A phenylalanine on a loop of the target, an acyl-CoA thioesterase from an Acholeplasmataceae bacterium, offers its aromatic ring to a 68-residue minibinder. Nearby lie nonpolar strand residues and helices bearing charged side chains.

Target sequence: MRVKTKIIPRYQETDQMGVIHHSVYPVWYECGRTDFCKTLGMPFHEIEKRGLSQALVELNVKYHRPAYYGDELELMTELVAVTGVRLVFAYEIYNQKGELINTGLTTLAWLNENFKPQNISRRYPDIYEKLTRVAGGENRQKEKEEEEYLRNFNR

Starting binder: SEESSGFPLFLSDGKPVLLSEFKNEKAFKAFVKEAEEKNKSLYFGGKKLTKEQALELYRAVMEVKNER

A model of the two together, with the target as the first chain:
Amino acid sequence: MRVKTKIIPRYQETDQMGVIHHSVYPVWYECGRTDFCKTLGMPFHEIEKRGLSQALVELNVKYHRPAYYGDELELMTELVAVTGVRLVFAYEIYNQKGELINTGLTTLAWLNENFKPQNISRRYPDIYEKLTRVAGGENRQKEKEEEEYLRNFNR
Amino acid sequence: SEESSGFPLFLSDGKPVLLSEFKNEKAFKAFVKEAEEKNKSLYFGGKKLTKEQALELYRAVMEVKNER
């Protein structure tokens, strides 16, 4: 499952030359995760009511081409790995010319209300099932696939 | 101040904080102390954290990062 998010860069996100600052991309990634979970029928506020939150564990970003104020960007978000305590999302950003400008990877942890890692596979089987069903284009699961995906991304 | 929410951890000035980039708890404690001296707070999911909560969050993130 790949979820599209329209991104219109804002003037305040740029430097004086209209180039988007490198620190903006992780914020766009978060917008993509929000849209992904909403499309899956699991908006974040409902998850939080159940005592779960997500903490960012690792962020990998590759800058292939600059983005500019005035661009019309398309962010593609995909869930590529799920474990009992982790989610891995992958991101691709395309400009209006169809060029790939940015790729990214985020590893997130499930936490309970006491800020402790929470394995969701037993405690929240409904959430876990929804996520595993769509992870890795329906055929990917398991920590081995996560490690291989991370290794290949970093090349 | 008005950045869209969604980064799990932010300083009160809107700057994102990536917990996994701190080498160890000692380095993160120093960062928290420096932020406090500059009158900045840490936020997680829109909730202001105490120093103790920030350290608990750091430990949880590093536990997951380092192993299951």
């Amino acid at each position: 499952m790949r979820v599209k998010t329209k991104i219109i860069p804002r003037y305040q996100e740029t430097d004086q030359m209209g180039v988007i600052h490198h620190s903006v991309y992780p914020v766009w990634y978060e917008c993509g995760r929000t849209d992904f979970c909403k499309t899956l029928g699991m908006p974040f506020h409902e998850i939080e009511k159940r005592g779960l939150s997500q903490a960012l564990v690792e962020l990998n970003v590759k800058y292939h081409r600059p983005a500019y104020y005035g661009d019309e960007l398309e962010l593609m978000t995909e869930l590529v790995a799920v474990t009992g305590v982790r989610l891995v999302f992958a991101y691709e950003i395309y400009n209006q010319k169809g060029e790939l400008i940015n790729t990214g990877l985020t590893t997130l942890a499930w936490l309970n209300e006491n800020f402790k890692p929470q394995n969701i596979s037993r405690r929240y089987p409904d959430i876990y099932e929804k996520l595993t069903r769509v992870a890795g284009g329906e055929n990917r699961q398991k920590e081995k696939e996560e490690e291989e995906y991370l290794r290949n991304f970093n090349r | 101040s008005e950045e869209s929410s969604g980064f799990p951890l932010f300083l009160s000035d809107g700057k994102p904080v990536l917990l996994s980039e701190f080498k160890n708890e000692k380095a993160f404690k120093a960062f928290v102390k420096e932020a406090e001296e500059k009158n900045k707070s840490l936020y997680f999911g829109g909730k202001k954290l105490t120093k103790e909560q920030a350290l608990e969050l750091y430990r949880a993130v590093m536990e997951v990062k380092n192993e299951r």

That phenylalanine is the target's F115, which initially meets binder residues F44, L49 and Q53. All structures and effects on binding here are computed, judged from predicted interfaces and not from measurements. Each design mutates the parent sequence, the best binder so far, and is compared with it.

What happens when a binder loop takes the mutation S20P?

It is predicted to be beneficial. Serine hydrogen-bonds to the backbone of target V57, whereas proline lies against the strand at L56, V57 and E58. The binder also repositions, its F7 moving from target P26 and L56 to target F44, S53 and Q54. The ring's broader fit and stiffer backbone may outweigh the lost hydrogen bond. S20P enters the parent sequence.

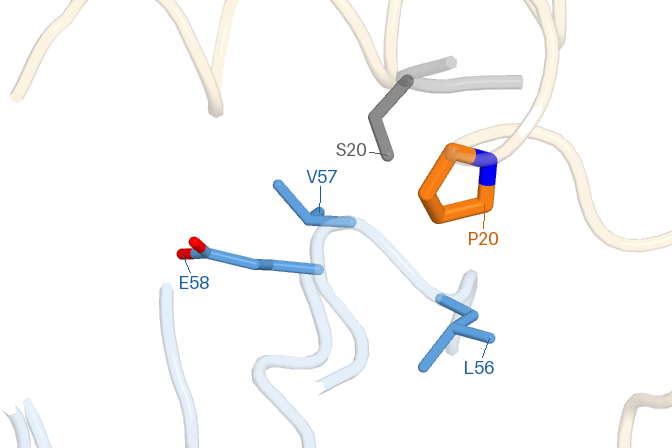
S20P beside target L56, V57 and E58, with the old side chain gray, the new one orange and target residues blue. These views use one predicted model apiece and draw its polar contacts as dashes; the discussion ignores those that don't recur across predictions.

How does F7T, in the N-terminal loop, compare?

The calculation finds it about neutral. Phenylalanine rests against target F44, E48, S53 and Q54. Threonine keeps S53 and hydrogen-bonds to E48 and the Q54 backbone, while binder S5 reaches target R33 and T34. Polar bonds seem to offset the lost aromatic surface. The parent sequence is unchanged.

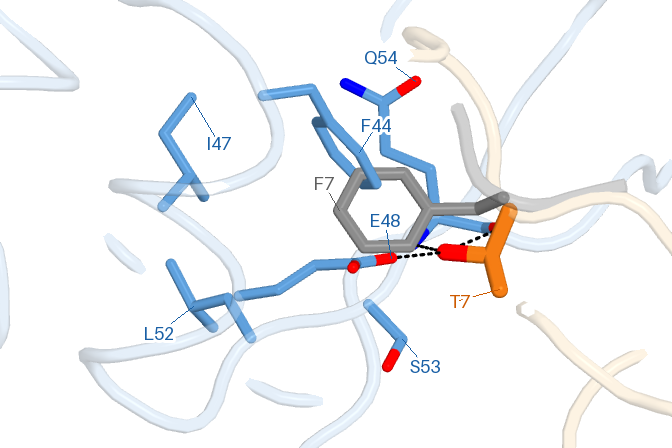
F7T with target F44, E48, S53 and Q54.

What do E3A, F44A and E67K do together?

They are expected to reduce affinity. Loop position 3 has no lasting contact either way, and position 67, in helix 2, only grazes target R86. Binder F44, however, covers target S53, A55 and F115, all lost with alanine. That missing ring is the likeliest cause, though it is not tested alone.

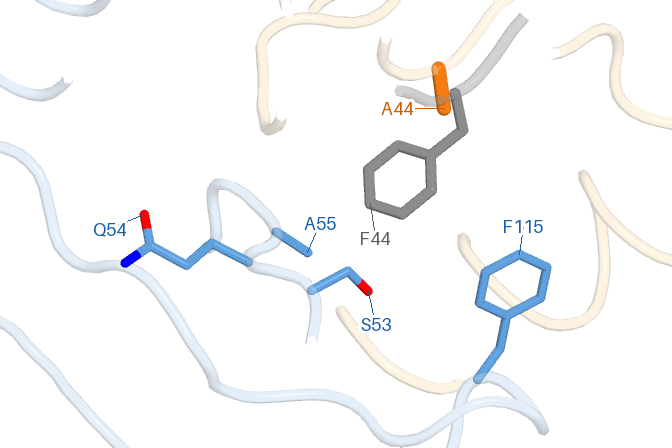
Binder F44A with target S53, Q54, A55 and F115.

And the loop mutations L18V, K47S and R68E?

This design scores below its parent, and its placement on the target is too uncertain to read contacts from. In the parent, L18 touches target P26, K47 has no stable partner, and R68 forms a salt bridge with target E58. Reversing that charge could turn attraction into repulsion, but the blame cannot be assigned.

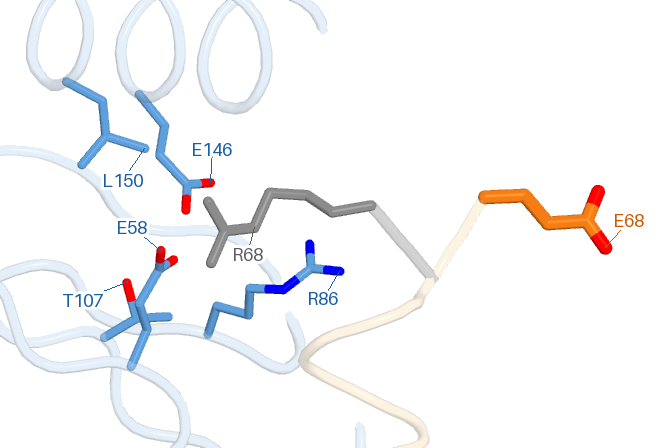
R68E, laid onto the parent's pose, near target E58, R86 and E146.

What comes of S4Y, P8I and E67M?

Predicted affinity is much higher. Loop position 4 stays without a firm contact. Where P8 only brushed target E30, isoleucine nestles against V27 and E30, and the backbone of binder F7 gains a hydrogen bond to E30. Methionine 67 trades glutamate's faint contact with target R86 for P117, Y149 and L150. Added nonpolar contact in both regions plausibly helps, and all three mutations carry forward.

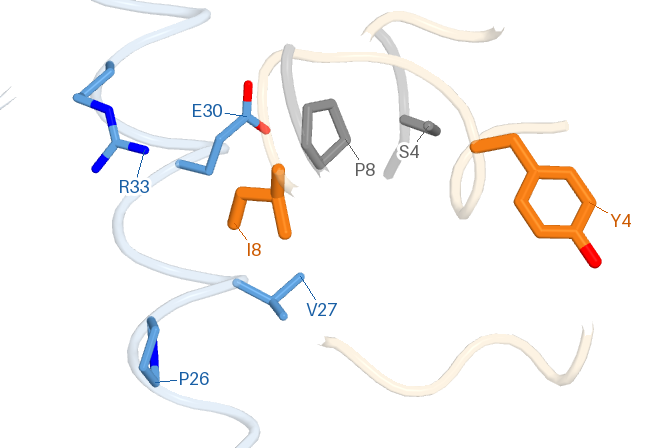
P8I and S4Y with target P26, V27, E30 and R33.

What is the effect of G6P alone?

It is predicted to be deleterious. Glycine and proline both just skim target E30 and F44, so the contacts do not explain the drop. Proline restricts the backbone, perhaps awkwardly for this version of the loop. The parent keeps glycine.

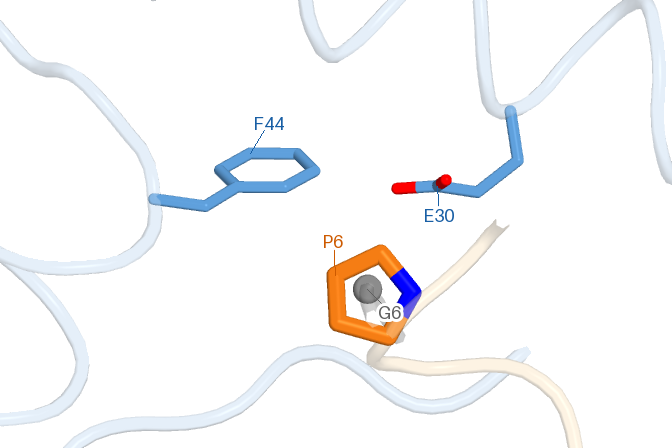
G6P beside target E30 and F44.

How do L19M and V61R fare?

The calculation strongly disfavors them. Loop residue L19 lightly touches target L56, and V61 in helix 2 sits against L56 and V57. Neither replacement holds a contact, and the binder moves, losing touches on target V27, V57 and F115. A long, charged arginine probably fits poorly on this nonpolar patch.

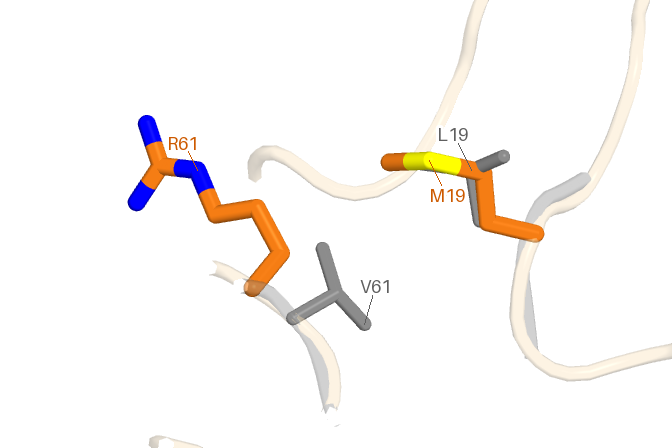
V61R and L19M, with the old binder laid onto the new pose and no target residue near enough to draw.

What about F7Y, P20R and E63M?

The design scores far below its parent. Tyrosine keeps most of phenylalanine's contacts and adds a hydrogen bond to target E48. Arginine 20 retains only target E58, giving up L56 and V57, while methionine 63 in helix 2 keeps target P117 but loses F153. Losing proline's fit on the strand is a reasonable suspect, though not isolated.

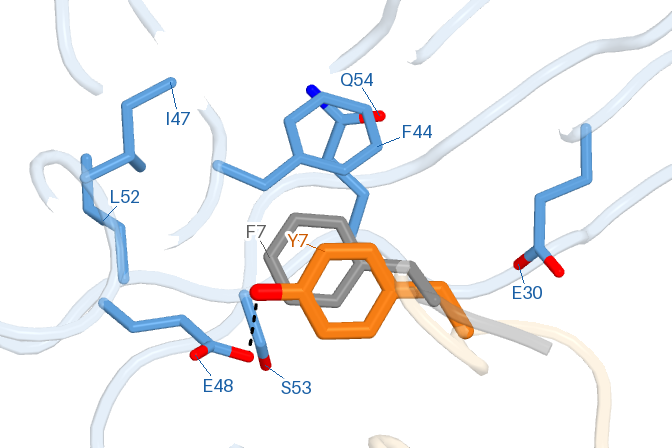
F7Y with target E30, F44, E48, S53 and Q54.

What does K65I do in helix 2?

It is expected to reduce affinity sharply. Both side chains touch target V57, and the contact lost is elsewhere, between binder P20 and target E58. That hardly explains so large an effect. Lysine's length, charge or greater ease in a helix may matter.

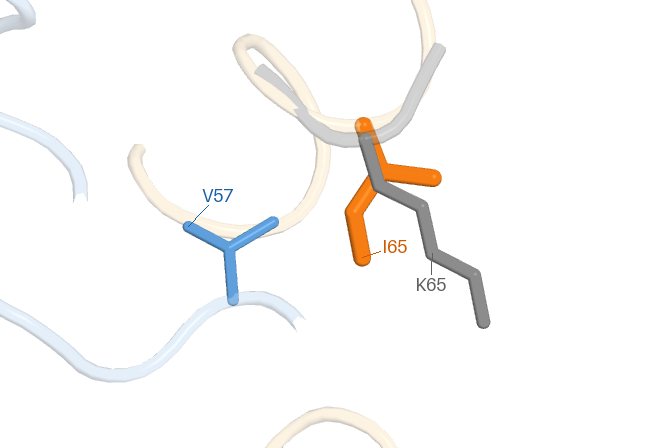
K65I beside target V57.

How does the same helix respond to L57A and A60G?

Predicted affinity is much lower. Alanine 57 still reaches target F115, but offers less surface than leucine. Position 60 goes from resting on target L111 to barely reaching L111, F115 and P117. Binder L49 also loses target F115, and I8 loses V27. Thinner cover around F115 may be responsible.

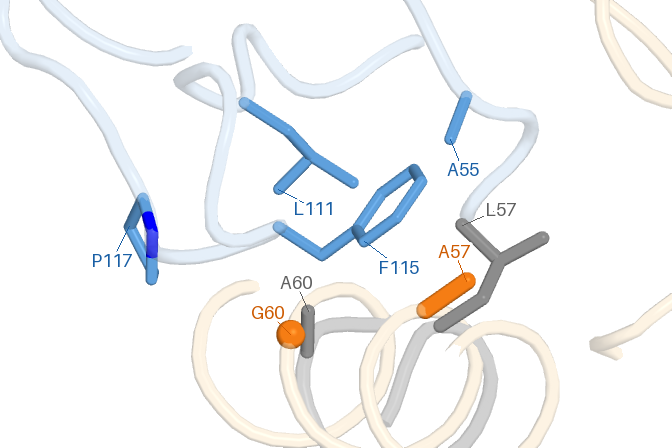
L57A and A60G with target A55, L111, F115 and P117.

What happens when G6P, F7T and A60G are combined?

The combination is predicted to be beneficial. Proline now settles against target E30 and F44, which glycine only skimmed. Threonine gives up phenylalanine's contacts with target I47, E48 and S53, but hydrogen-bonds to E30 and R33 and pairs backbones with L56. Binder S5 also bonds to E30, while glycine 60 loosens the contact with target L111.

None of these mutations gave a gain in its earlier setting, so their effects appear to depend on context. Perhaps proline shapes the loop in a way that suits threonine better than phenylalanine. All three join the parent sequence.

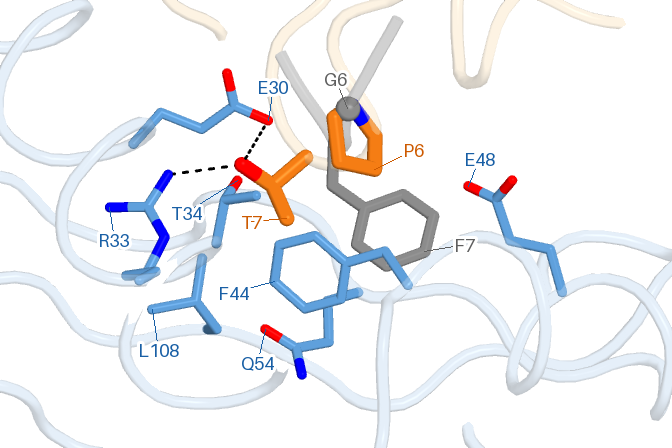
F7T and G6P with target E30, R33, F44 and Q54.

Where do P6M, I8A and E56D lead?

The design scores below the new parent. Methionine leaves target E30 and stretches across F44, I47, E48 and S53, and alanine 8 scarcely reaches the E30 that isoleucine touched. In helix 2, the shorter aspartate keeps target F115 but loses glutamate's salt bridge to K116. Binder T7 also loses its backbone pairing with target L56, suggesting a less well seated loop.

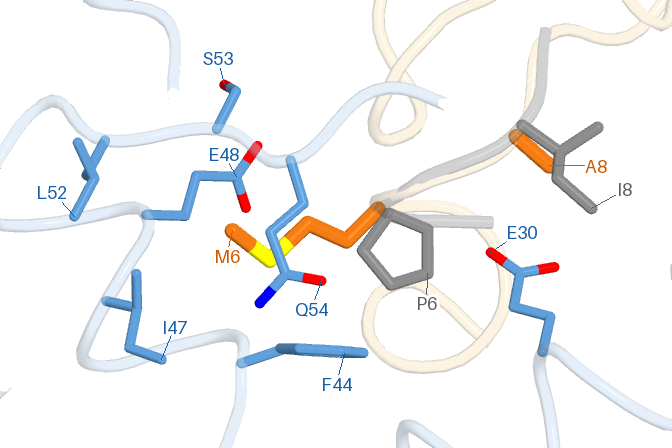
P6M and I8A with target E30, F44, I47, E48 and S53.

What follows from L18K, L19G and G60A?

They are predicted to be strongly deleterious. Lysine 18 loses leucine's contact with target P26, and glycine 19 loses a slight one with L56. Alanine 60 makes firmer contact with target P117, yet binder S5 and T7 lose hydrogen bonds to E30. Removing both leucines may unsettle the binder's loops.

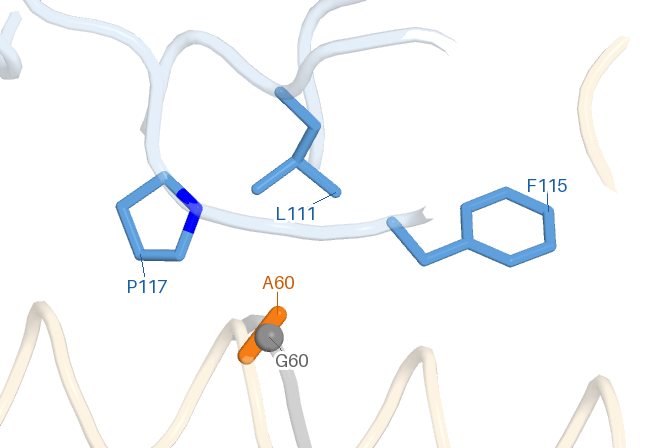
G60A with target L111, F115 and P117.

How are L49P, L57A and E63Q judged?

The calculation disfavors them heavily. Proline in the loop at 49 loses leucine's contact with target F115. Alanine 57 still touches F115 and glutamine 63 still touches P117, but binder S5 and T7 lose hydrogen bonds to target E30. Both designs containing L57A fall steeply, which hints that leucine's bulk matters, although it never changes alone.

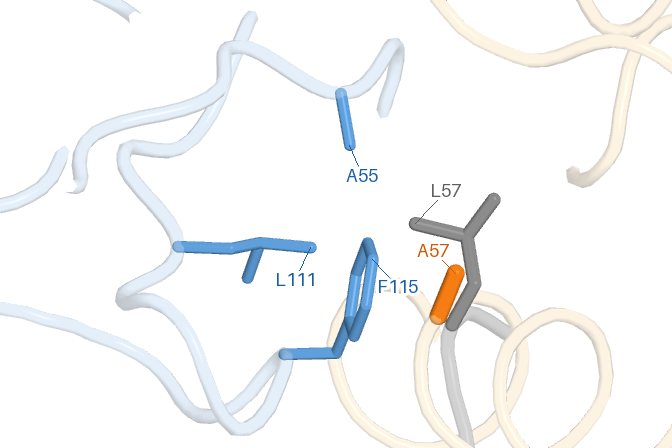
L57A with target A55, L111 and F115.

What is the result of Y4K, F44V and G60W?

Predicted affinity falls far, and the model cannot place the binder reliably. In the parent, Y4 grazes target H45 and E48, binder F44 covers A55 and F115, and G60 lies close to L111, F115 and P117. Valine may leave a gap and tryptophan may crowd the interface, but both are guesses.

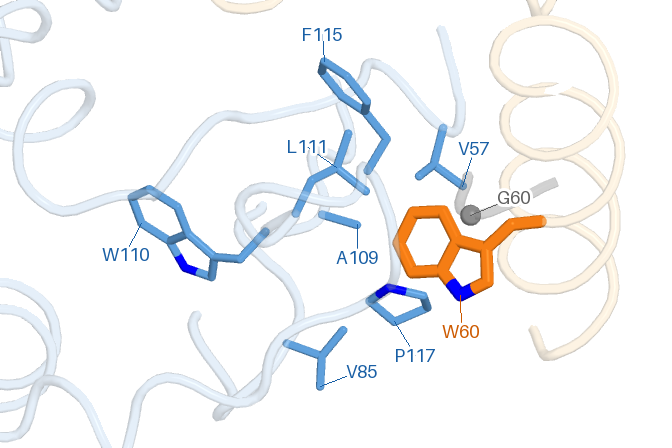
G60W with target V57, A109, L111, F115 and P117.

What does P6K change?

It is expected to reduce affinity. Lysine keeps proline's contact with target F44, adds a salt bridge to E48 and bonds to E30 through its backbone. Meanwhile binder I8 loses target E30, and binder E56 loses its salt bridge to K116. With threonine next door, proline's rigidity seems worth more than a new charge pair.

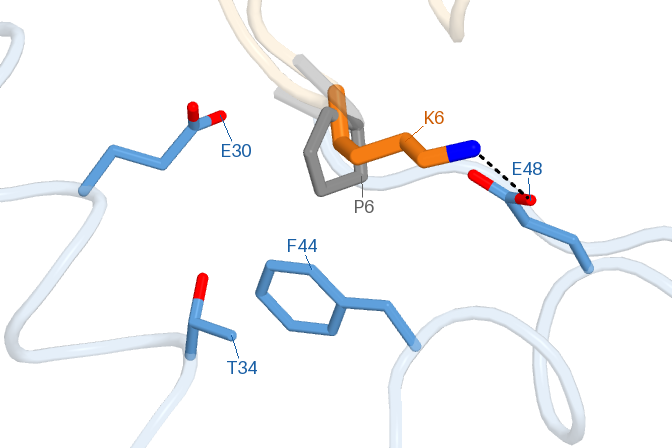
P6K with target E30, T34, F44 and E48.

And L18T, M67F and R68H?

This design scores far below its parent. Threonine 18 gives up target P26 for faint contacts with L56 and L59. Phenylalanine 67 meets target Y149 in place of methionine's P117, and position 68 only brushes R86 either way. Either lost contact with a target proline could contribute.

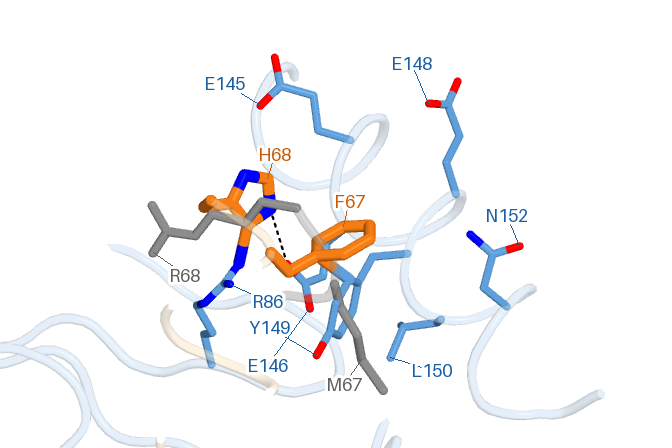
M67F and R68H with target R86, E146, Y149 and L150.

What is the effect of K65A?

Predicted affinity is lower. Lysine lies against target V57, whereas alanine hardly reaches V57 or R86. Since isoleucine keeps the V57 contact and also scores below its parent, lysine probably supplies more than simple nonpolar surface.

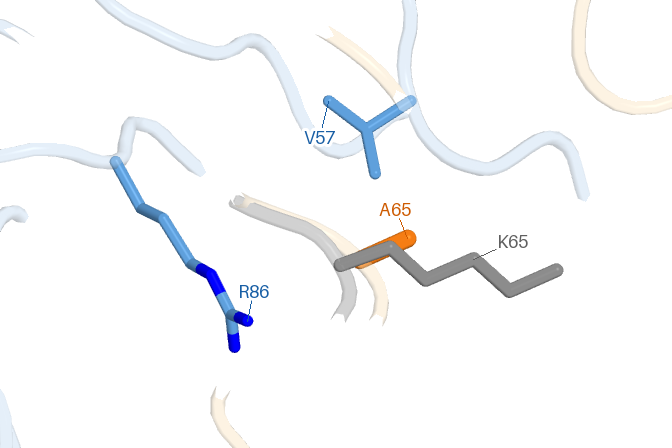
K65A with target V57 and R86.

What do L18F and E56A bring?

They are expected to enhance affinity. Leucine 18 touches target P26, while phenylalanine spans S23, P26 and L59. Alanine 56 keeps target F115 and gives up the salt bridge to K116. The ring's wider coverage is a plausible source of the gain, though the mutations are not separated. Both are kept.

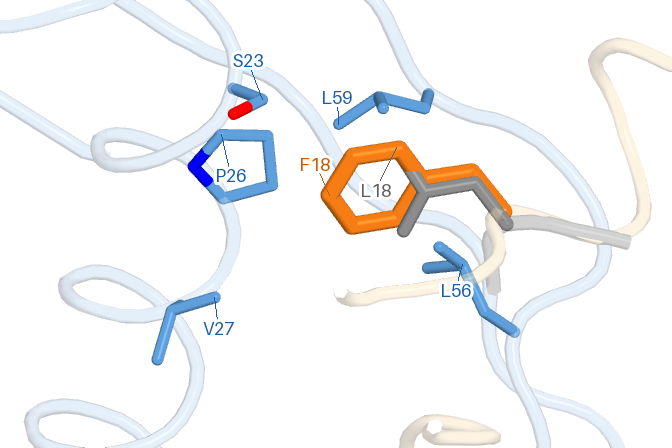
L18F with target S23, P26, V27, L56 and L59.

This last design is the best overall, with a confidently modelled interface and a predicted affinity far above the start. It carries S4Y, G6P, F7T, P8I, L18F, S20P, E56A, A60G and E67M.

Final binder: SEEYSPTILFLSDGKPVFLPEFKNEKAFKAFVKEAEEKNKSLYFGGKKLTKEQALALYRGVMEVKNMR

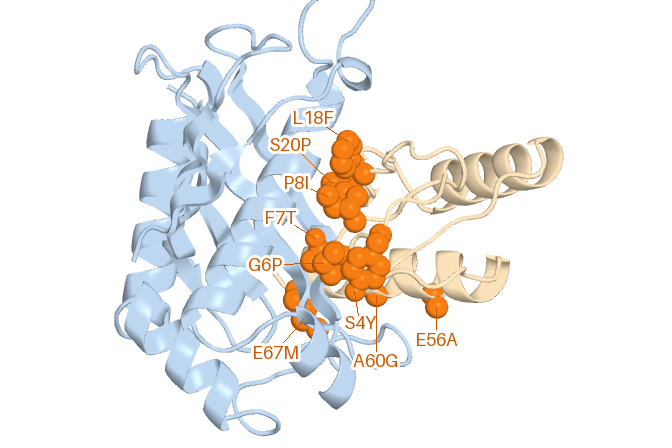
The final complex, with the target pale blue, the binder pale orange and side chains that differ from the start as orange spheres.

So what does this target want from a binder?

The predictions favor nonpolar cover around target F115, supplied by binder F44, L49 and L57, and methionine at 67 beside target P117. Along the target strand from L56 to E58, they favor proline at 20, with valine at 61 and lysine at 65 against V57. Near target P26 and V27, they favor sizeable nonpolar side chains, phenylalanine at 18 and isoleucine at 8. Target E30 and R33 suit small hydrogen-bonding residues, S5 and T7, with proline at 6 favored only in the company of T7 and G60.

The calculations argue against shrinking the side chains around F115, putting charged residues at 18, 20 or 61, placing tryptophan at 60, and swapping K65 for isoleucine or alanine. Apart from position 65, these warnings rest on combined mutations and are less certain. Salt bridges alone are a poor guide: P6K adds one and scores below its parent, while the design with E56A removes one and scores above.